Researcher: The target is a type II toxin-antitoxin system RelE/ParE family toxin from Pseudomonadota, possibly just one domain: MQSFYPETFERDMACTEAEWLLWLPRAVGAHPYQVTGSQAQVSLGAGRLQLAWRVEPPRVIALMRLPRLALRFAFSGVSEEQRHVFMKRFDLYTQRGGG

The starting binder is a nanobody, numbered sequentially along its chain: QVQLQESGGGLVQAGGSLRLSCAASGRTSSLKAMGWFRQAPGKEREFVAAIEPDWGITKYVDSVKGRFTISRDNSKNTVYLEMNSLKPEDTAVYYCGATEKLTGGTDDESVYDYWGQGTQVTVSS

A model of the two together, with the target as the first chain:
């Protein structure tokens, strides 16, 4: 578990977009959210989290093609403590297939 | 080095629309954010809107939400500010800023390293 979460950062996820979209509702929990294209906006009290993603070229290891997805996080009006609480849940629900 | 050129300012009556453009040239592939700030006479420069070109993430000051839209062209080197339902209080010089490194929020003017010369927007009542 990461001990500090800045307001913005990126993750390299080992998943398909379909897998990511399956995880997203559980990762954000009860927080209201809306998906538009390759972005989502999550309400976090008076603040918010904007998520944006894109499918990256797969990682090729021997004969395997492993999916990759880049994910950008941008928090606004969310304290470090609140970011930590949110990301603790987020990481729990995305680690099984992503990282 | 990055150079920024604003265009599209002018005089418009209240309720009207304008579209500002900011064209970036030089080493633009490294830009992490581009934004619009404005300065009315006797006031400090204030944040208006910003976009992360690579990700398409946008941010707006509350007073312009629903009226202004920031967007980018397909090259990601030009950003636009579509301004609708203009009010006299929107009168200002509008500046385009850009940065290669996000050290804070996109609404923080200290994050921006490159600035244009500004374009005047005047909204008559």
């Amino acid at each position: 578990m990461q001990s500090f979460y800045p307001e913005t950062f990126e993750r390299d996820m080992a998943c398909t977009e379909a897998e990511w979209l399956l995880w997203l509702p559980r990762a954000v929990g009860a927080h209201p959210y809306q998906v538009t294209g390759s972005q989502a906006q999550v309400s976090l009290g008076a603040g918010r989290l904007q998520l944006a993603w894109r499918v990256e070229p797969p990682r090729v290891i021997a004969l395997m093609r492993l999916p990759r997805l880049a994910l950008r996080f941008a928090f606004s009006g969310v304290s470090e403590e609140q970011r930590h609480v949110f990301m603790k849940r987020f990481d729990l629900y995305t680690q099984r297939g992503g990282g | 080095q990055v150079q920024l050129q604003e265009s599209g300012g002018g005089l418009v009556q209240a309720g009207g629309s304008l579209r500002l453009s900011c064209a970036a040239s030089g080493r633009t592939s490294s830009l992490k954010a581009m934004g619009w700030f404005r300065q009315a006479p006797g006031k400090e420069r204030e944040f208006v809107a910003a976009i992360e070109p690579d990700w398409g993430i946008t941010k707006y000051v509350d007073s312009v939400k629903g009226r202004f839209t920031i967007s980018r062209d397909n090259s990601k080197n030009t950003v636009y500010l579509e301004m609708n339902s203009l009010k006299p209080e929107d009168t200002a010089v509008y500046y385009c800023g850009a940065t290669e490194k996000l050290t804070g929020g996109t609404d923080d003017e200290s994050v921006y390293d490159y600035w244009g010369q500004g374009t005047q927007v005047t909204v008559s009542s």

Where does it sit?

Modeller: On a site made mostly of strands, where its CDR2 meets target Q39, Q50 and A52 and the charged E10, R54 and R72. All structures and outcomes here are model predictions, and experiments might disagree.

Researcher: Binder T58, in CDR2, has a backbone hydrogen bond to target Q50. How does T58L change binding?

Modeller: It erodes predicted binding. L58 keeps no steady contact, and binder W55 and G56 lose their backbone bonds to target Q39, despite gains elsewhere. Threonine favors an extended backbone, which may hold this stretch in place.

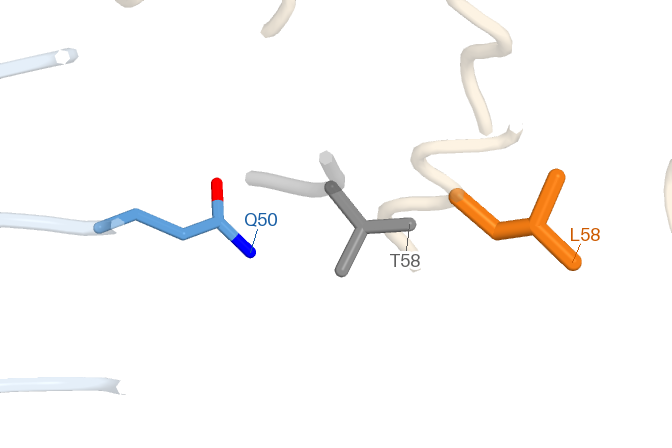
T58L beside target Q50, with the old side chain gray, the new one orange and target residues blue. Each close-up shows one of several predicted models, with close polar atoms joined by dashes; only those that persist from model to model count as bonds in the text.

Researcher: Is T58H, at the same Q50 contact, an improvement on the incumbent, the best design so far?

Modeller: No, a predicted step backward, with no reliable placement on the target. Like leucine, histidine lacks the branching near the backbone that may make threonine suitable.

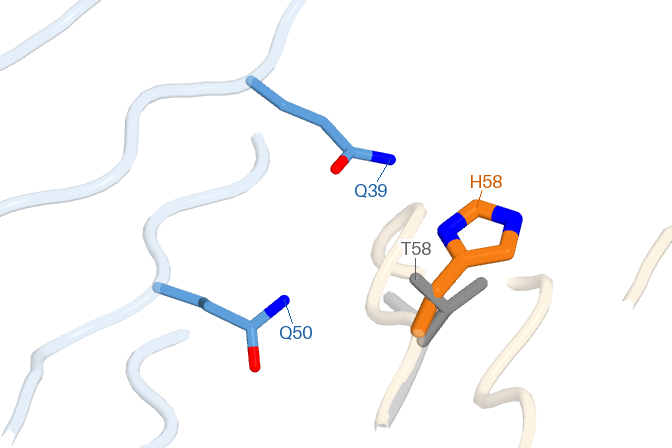
T58H laid onto the earlier design's pose, with target Q39 and Q50.

Researcher: Binder K59, in CDR2, grazes target R48 and S76, and L102, in CDR3, grazes target R72. Does binding drop with K59Q/L102F?

Modeller: Yes, it is predicted to drop. The pose shifts, with F102 bonding to target T8 through the backbone and lying against T8, E10 and R72, while Q59 only brushes R48. CDR2 loses some contacts, but neither substitution can be blamed alone.

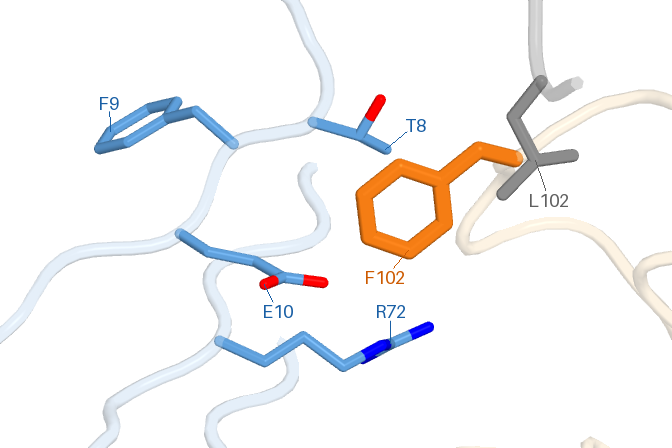
L102F with target T8, F9, E10 and R72.

Researcher: In CDR2, E52 forms a salt bridge with target R72, and G56 a backbone bond with target Q39. What does E52T/G56F do?

Modeller: It severely erodes predicted binding, and the docking becomes uncertain. Threonine cannot supply the charge and phenylalanine may crowd the turn; either could be responsible.

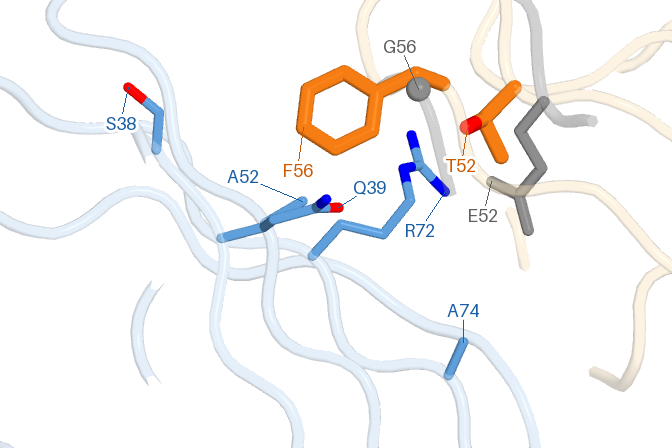
E52T/G56F with target S38, Q39, A52, R72 and A74.

Researcher: CDR2's I57 rests against target Q50, A52, R72 and A74. Does I57M improve on the incumbent?

Modeller: No, it is predicted to be worse, with no dependable pose. Flexible methionine may fit this shallow patch less well than compact isoleucine.

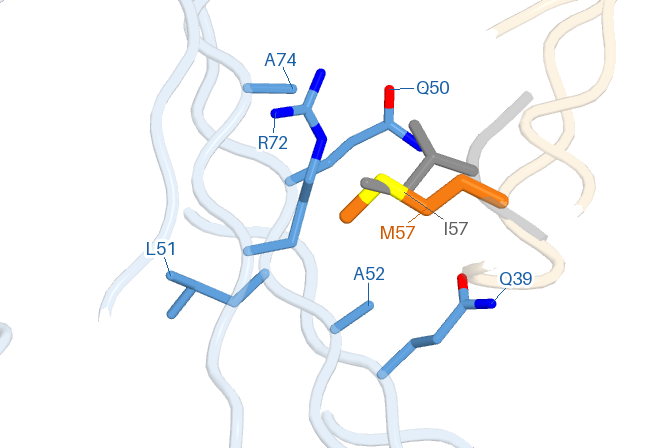
I57M with target Q39, Q50, L51, A52, R72 and A74.

Researcher: CDR3's G105 only brushes target E7. Does binding fall with G105R?

Modeller: No, in the model it holds about steady, so the incumbent stays. R105 forms a salt bridge with E7, but the pose shifts, backbone bonds to target Q39 disappear, and binder K59 nears the like-charged target R48. Gains and losses may cancel.

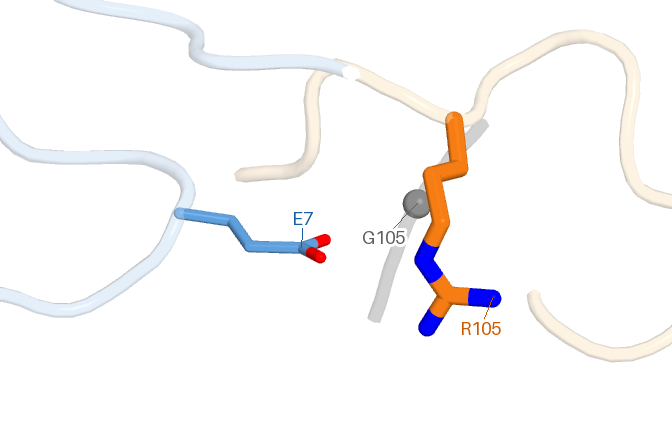
G105R beside target E7.

Researcher: Binder L102 and G105 have only glancing contact with target R72 and E7, respectively. How does L102D/G105S affect binding?

Modeller: It greatly boosts predicted binding and becomes the incumbent. D102 forms a salt bridge with R72 and both hydrogen-bonds to and nestles against target T8, while S105 skims target E7, F75 and S76. Binder I57 lets go of R72 and A74, and W55 of Q39. The new charge pair is a plausible cause, though neither substitution is isolated.

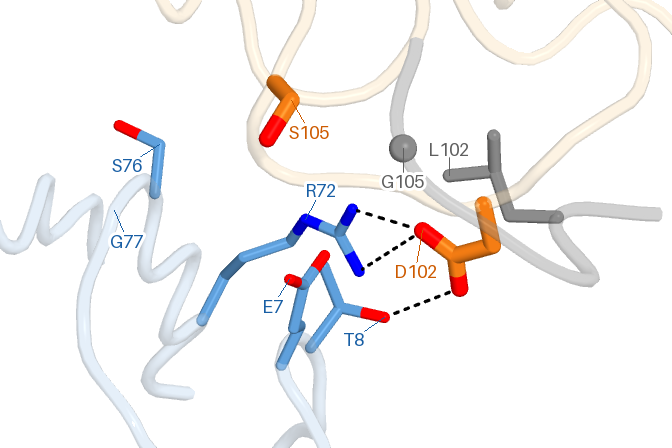
L102D/G105S with target E7, T8, R72, S76 and G77.

Researcher: CDR2's D54 makes a salt bridge with target R54. Is D54E an improvement?

Modeller: No, the prediction is roughly equal, and D54 stays. E54 keeps the bridge, suggesting that the flexible arginine accommodates either length of acid.

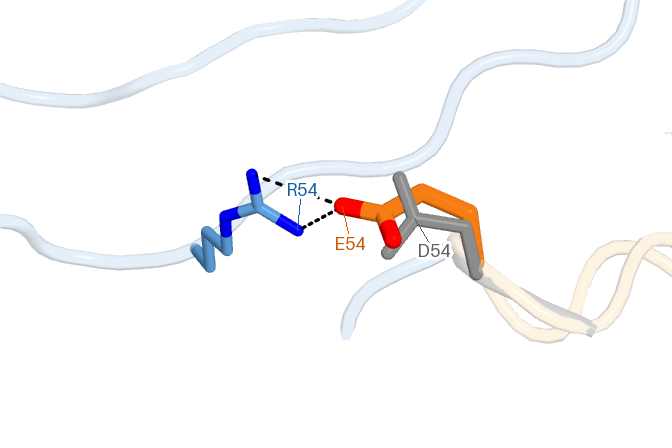
D54E beside target R54.

Researcher: CDR2's P53 has no lasting contact with the target. Does binding drop with P53L?

Modeller: No, predicted binding climbs, and this mutant takes over. The contacts don't explain it: L53 has no steady partner either, binder W55 loses its hydrogen bond to target E10, and binder D102 approaches that same acid. Removing proline's constraint may help the loop settle.

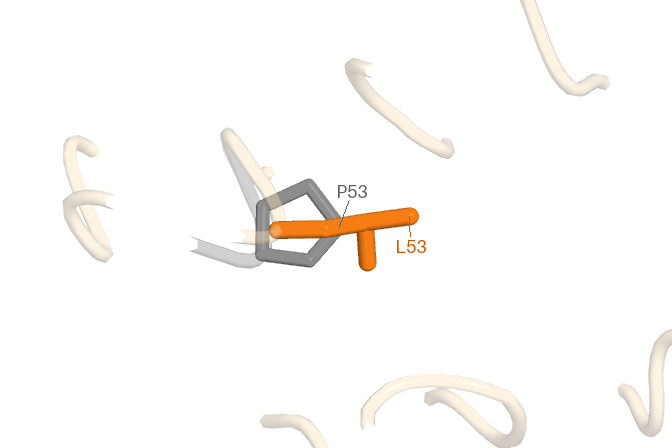
P53L, with no target residue close enough to be drawn.

Researcher: CDR2's W55 lies across target E10, A52, W53, R54, A70 and R72. CDR3's G104 grazes target E7, T8 and A74 through S76. What does W55S/G104S do?

Modeller: It sharply erodes predicted binding, leaving no trustworthy pose. Serine cannot cover the surface that tryptophan does, although losing glycine could also contribute.

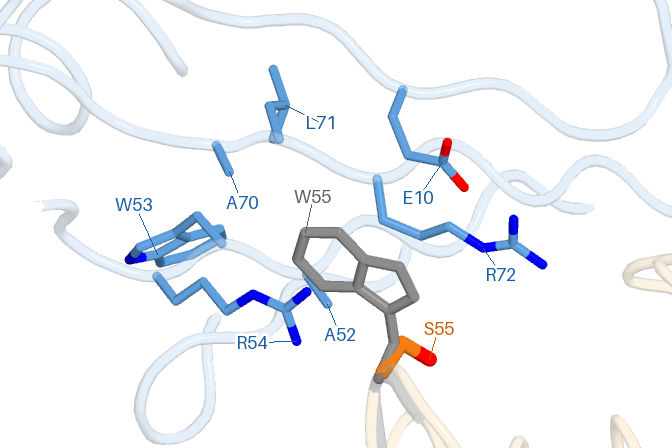
W55S laid onto the earlier design's pose, with target E10, A52, W53, R54, A70, L71 and R72.

Researcher: Binder I57 now rests on target Q50 and A52, and G104 still skims the surface around target T8 and F75. Does I57Y/G104Q beat the incumbent?

Modeller: No, it is a large predicted step backward, and its placement is uncertain. Both substitutions add bulk where room may be scarce, and their effects cannot be separated.

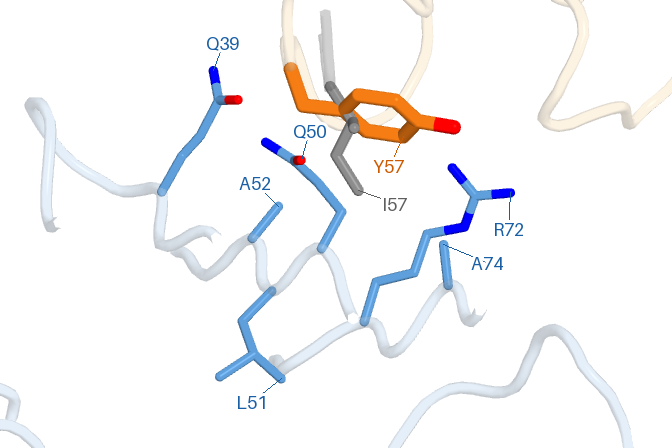
I57Y with target Q39, Q50, L51, A52, R72 and A74.

Researcher: With L53 now next door, binder D54 still pairs with target R54. Does D54E lower binding in this setting?

Modeller: No, predicted binding again holds about steady, and the incumbent is kept. The salt bridge survives, so charge seems to matter more than length.

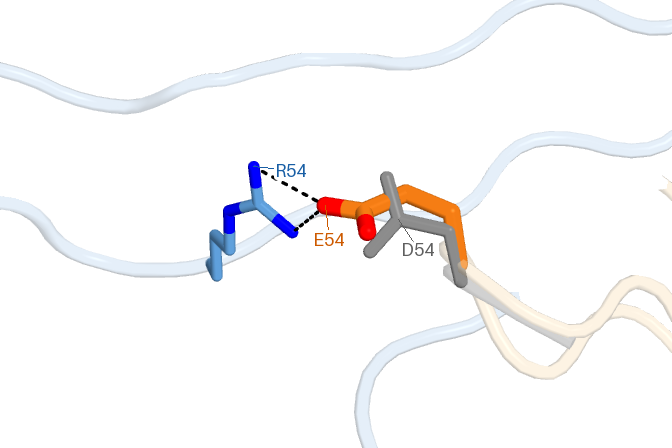
D54E next to target R54.

Researcher: How does I57V change binding, given isoleucine's contact with target Q50 and A52?

Modeller: It badly erodes predicted binding. V57 touches Q39 and Q50 but leaves A52, while binder T58 and K59 lose their hydrogen bonds to target Q50 and S76. Valine keeps the branching but is a carbon short, so the fit appears exacting.

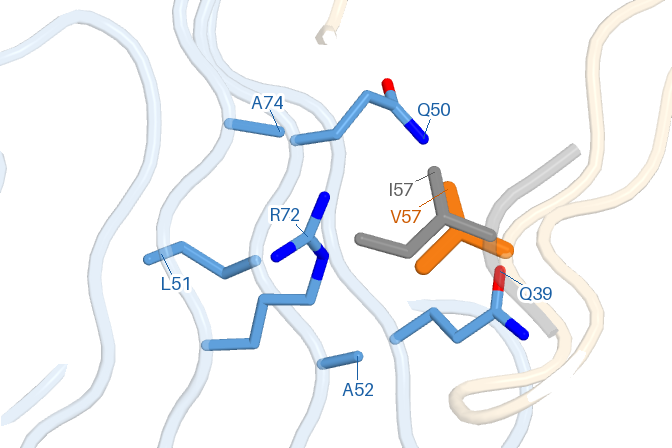
I57V with target Q39, Q50, L51, A52, R72 and A74.

Researcher: Binder W55 covers the patch between target E10 and R54, and I57 the adjoining Q50 and A52. Is W55Y/I57Y an improvement?

Modeller: No, it is predicted to be far worse, with no convincing docked position. Tyrosine is smaller than tryptophan and bulkier than isoleucine, so either could misfit. This doesn't show whether W55Y alone is tolerated.

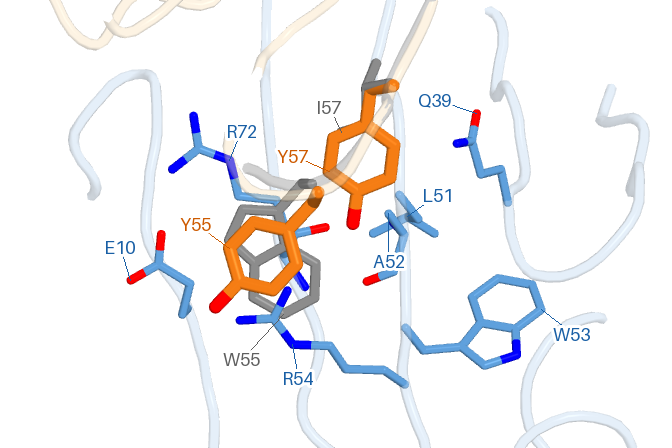
W55Y/I57Y laid onto the earlier design's pose, with target E10, Q39, L51, A52, W53, R54 and R72.

Researcher: Binder E52 still has its salt bridge to target R72. Does binding drop with E52W?

Modeller: Yes, steeply in the prediction, and the pose becomes unreliable. Tryptophan can stack on arginine, but this spot seems to need the acid, which would also fit the result for E52T/G56F.

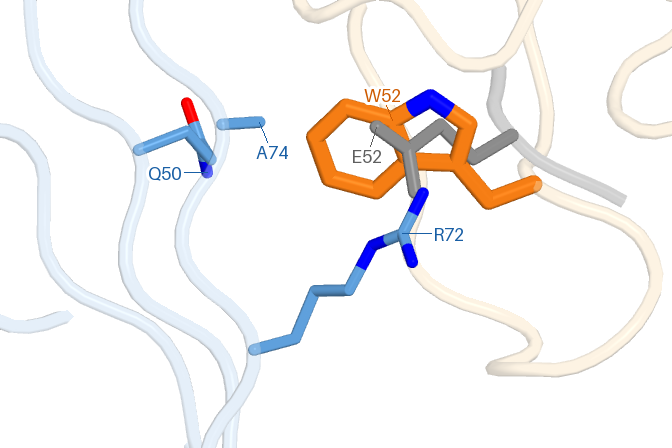
E52W with target Q50, R72 and A74.

Researcher: What does I57F do to binding, in place of the isoleucine on target Q50 and A52?

Modeller: It strongly erodes predicted binding, even though F57 spreads over target Q39, Q50, L51, A52, R72 and A74. The wider contact doesn't explain the loss. Together with methionine and valine, it suggests that isoleucine's particular shape matters.

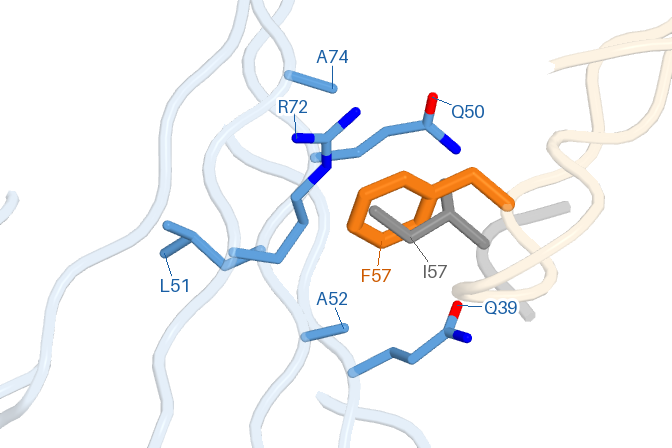
I57F with target Q39, Q50, L51, A52, R72 and A74.

Researcher: Is D54Y, at the binder's salt bridge with target R54, better than the incumbent?

Modeller: No, a major step backward in the model. Y54 leans on R54 and makes a backbone bond to it, but the salt bridge is gone, as is binder D102's hydrogen bond to target T8. The binder's own R72 also comes near target R54. Since glutamate is tolerated, the missing negative charge is the likely cause.

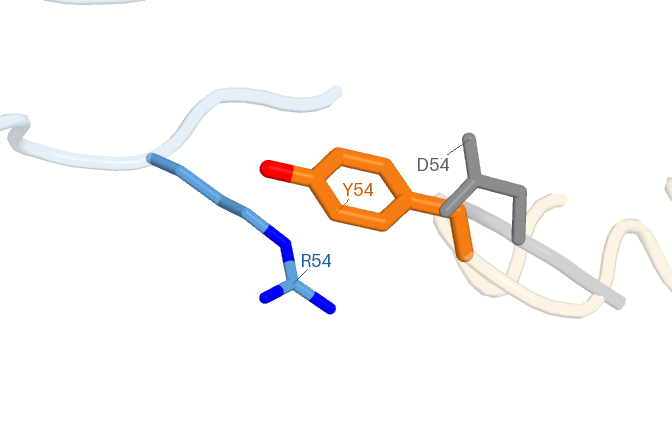
D54Y beside target R54.

Researcher: Binder E52 pairs with target R72, and G104 lightly touches the surface around target T8 and F75. Does binding fall with E52W/G104I?

Modeller: Yes, it is predicted to fall a long way, with no credible pose. E52W does that by itself, so we learn little about G104I.

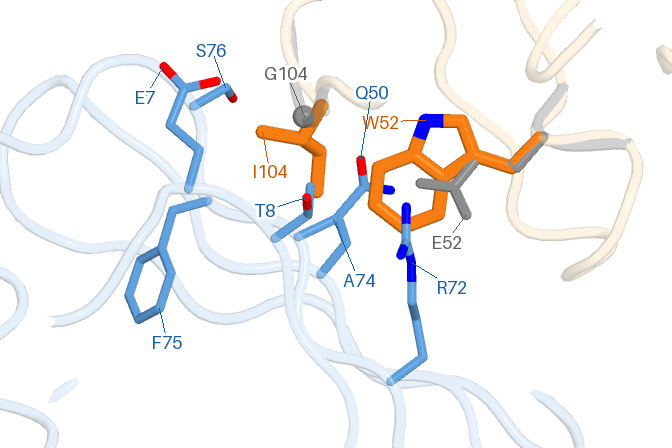
E52W/G104I laid onto the earlier design's pose, with target E7, T8, Q50, R72, A74, F75 and S76.

Researcher: Binder K59 now hydrogen-bonds to target S76 and sits near the positive target R48. How does K59T change binding?

Modeller: It boosts predicted binding and becomes the incumbent. T59 hydrogen-bonds to target Q50, and binder T58 and G104 gain backbone bonds to target Q39 and R48, respectively. Relief of repulsion probably helps, as may the short hydroxyl side chain; glutamine also removes the charge, but appears only alongside L102F, in a mutant predicted to be worse.

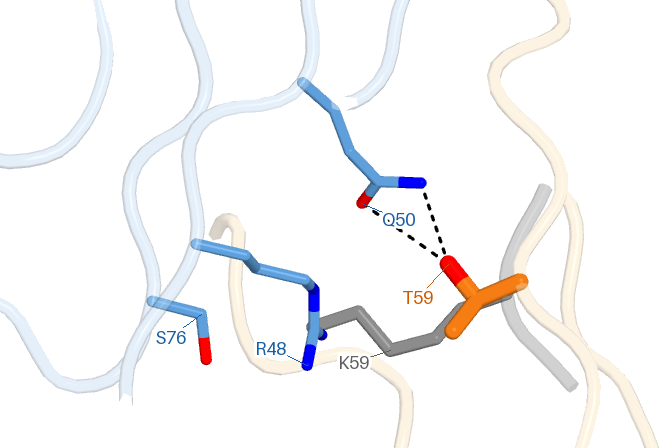
K59T with target R48, Q50 and S76.

Researcher: Which design is best overall?

Modeller: The one carrying P53L/K59T/L102D/G105S, predicted to bind far better than the start: QVQLQESGGGLVQAGGSLRLSCAASGRTSSLKAMGWFRQAPGKEREFVAAIELDWGITTYVDSVKGRFTISRDNSKNTVYLEMNSLKPEDTAVYYCGATEKDTGSTDDESVYDYWGQGTQVTVSS

Its modelled interface is confident. It includes a hydrogen bond from binder S105 to target S76 and a salt bridge from binder D107 to target R48, although framework K76 lies near the like-charged target R54.

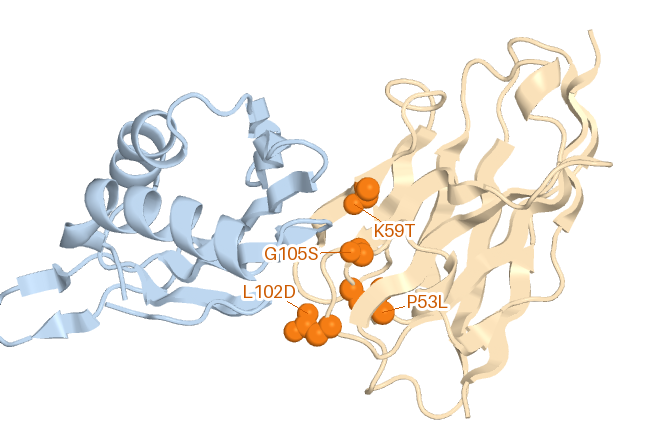
The final complex, with the target pale blue, the binder pale orange and side chains that differ from the start as orange spheres.

Researcher: So what does this target want from a binder?

Modeller: The predictions favor acids facing its arginines: binder E52 and D102 at target R72, and aspartate or glutamate at binder 54 for target R54. The support for D102 comes jointly with S105.

Between the charges, they favor isoleucine at binder 57, against target Q50 and A52, and threonines at 58 and 59, where backbone and side-chain hydrogen bonds reach target Q39 and Q50. Leucine does better than proline at binder 53, without a steady contact. The broad ring of W55 and the glycines at 56 and 104 look worth keeping, though each is changed only in combination.

They argue against trading the acids at binder 52 and 54 for aromatics, reshaping the side chain at 57, or keeping lysine near target R48. Extra contacts alone are a poor guide, since they can accompany weaker predicted binding.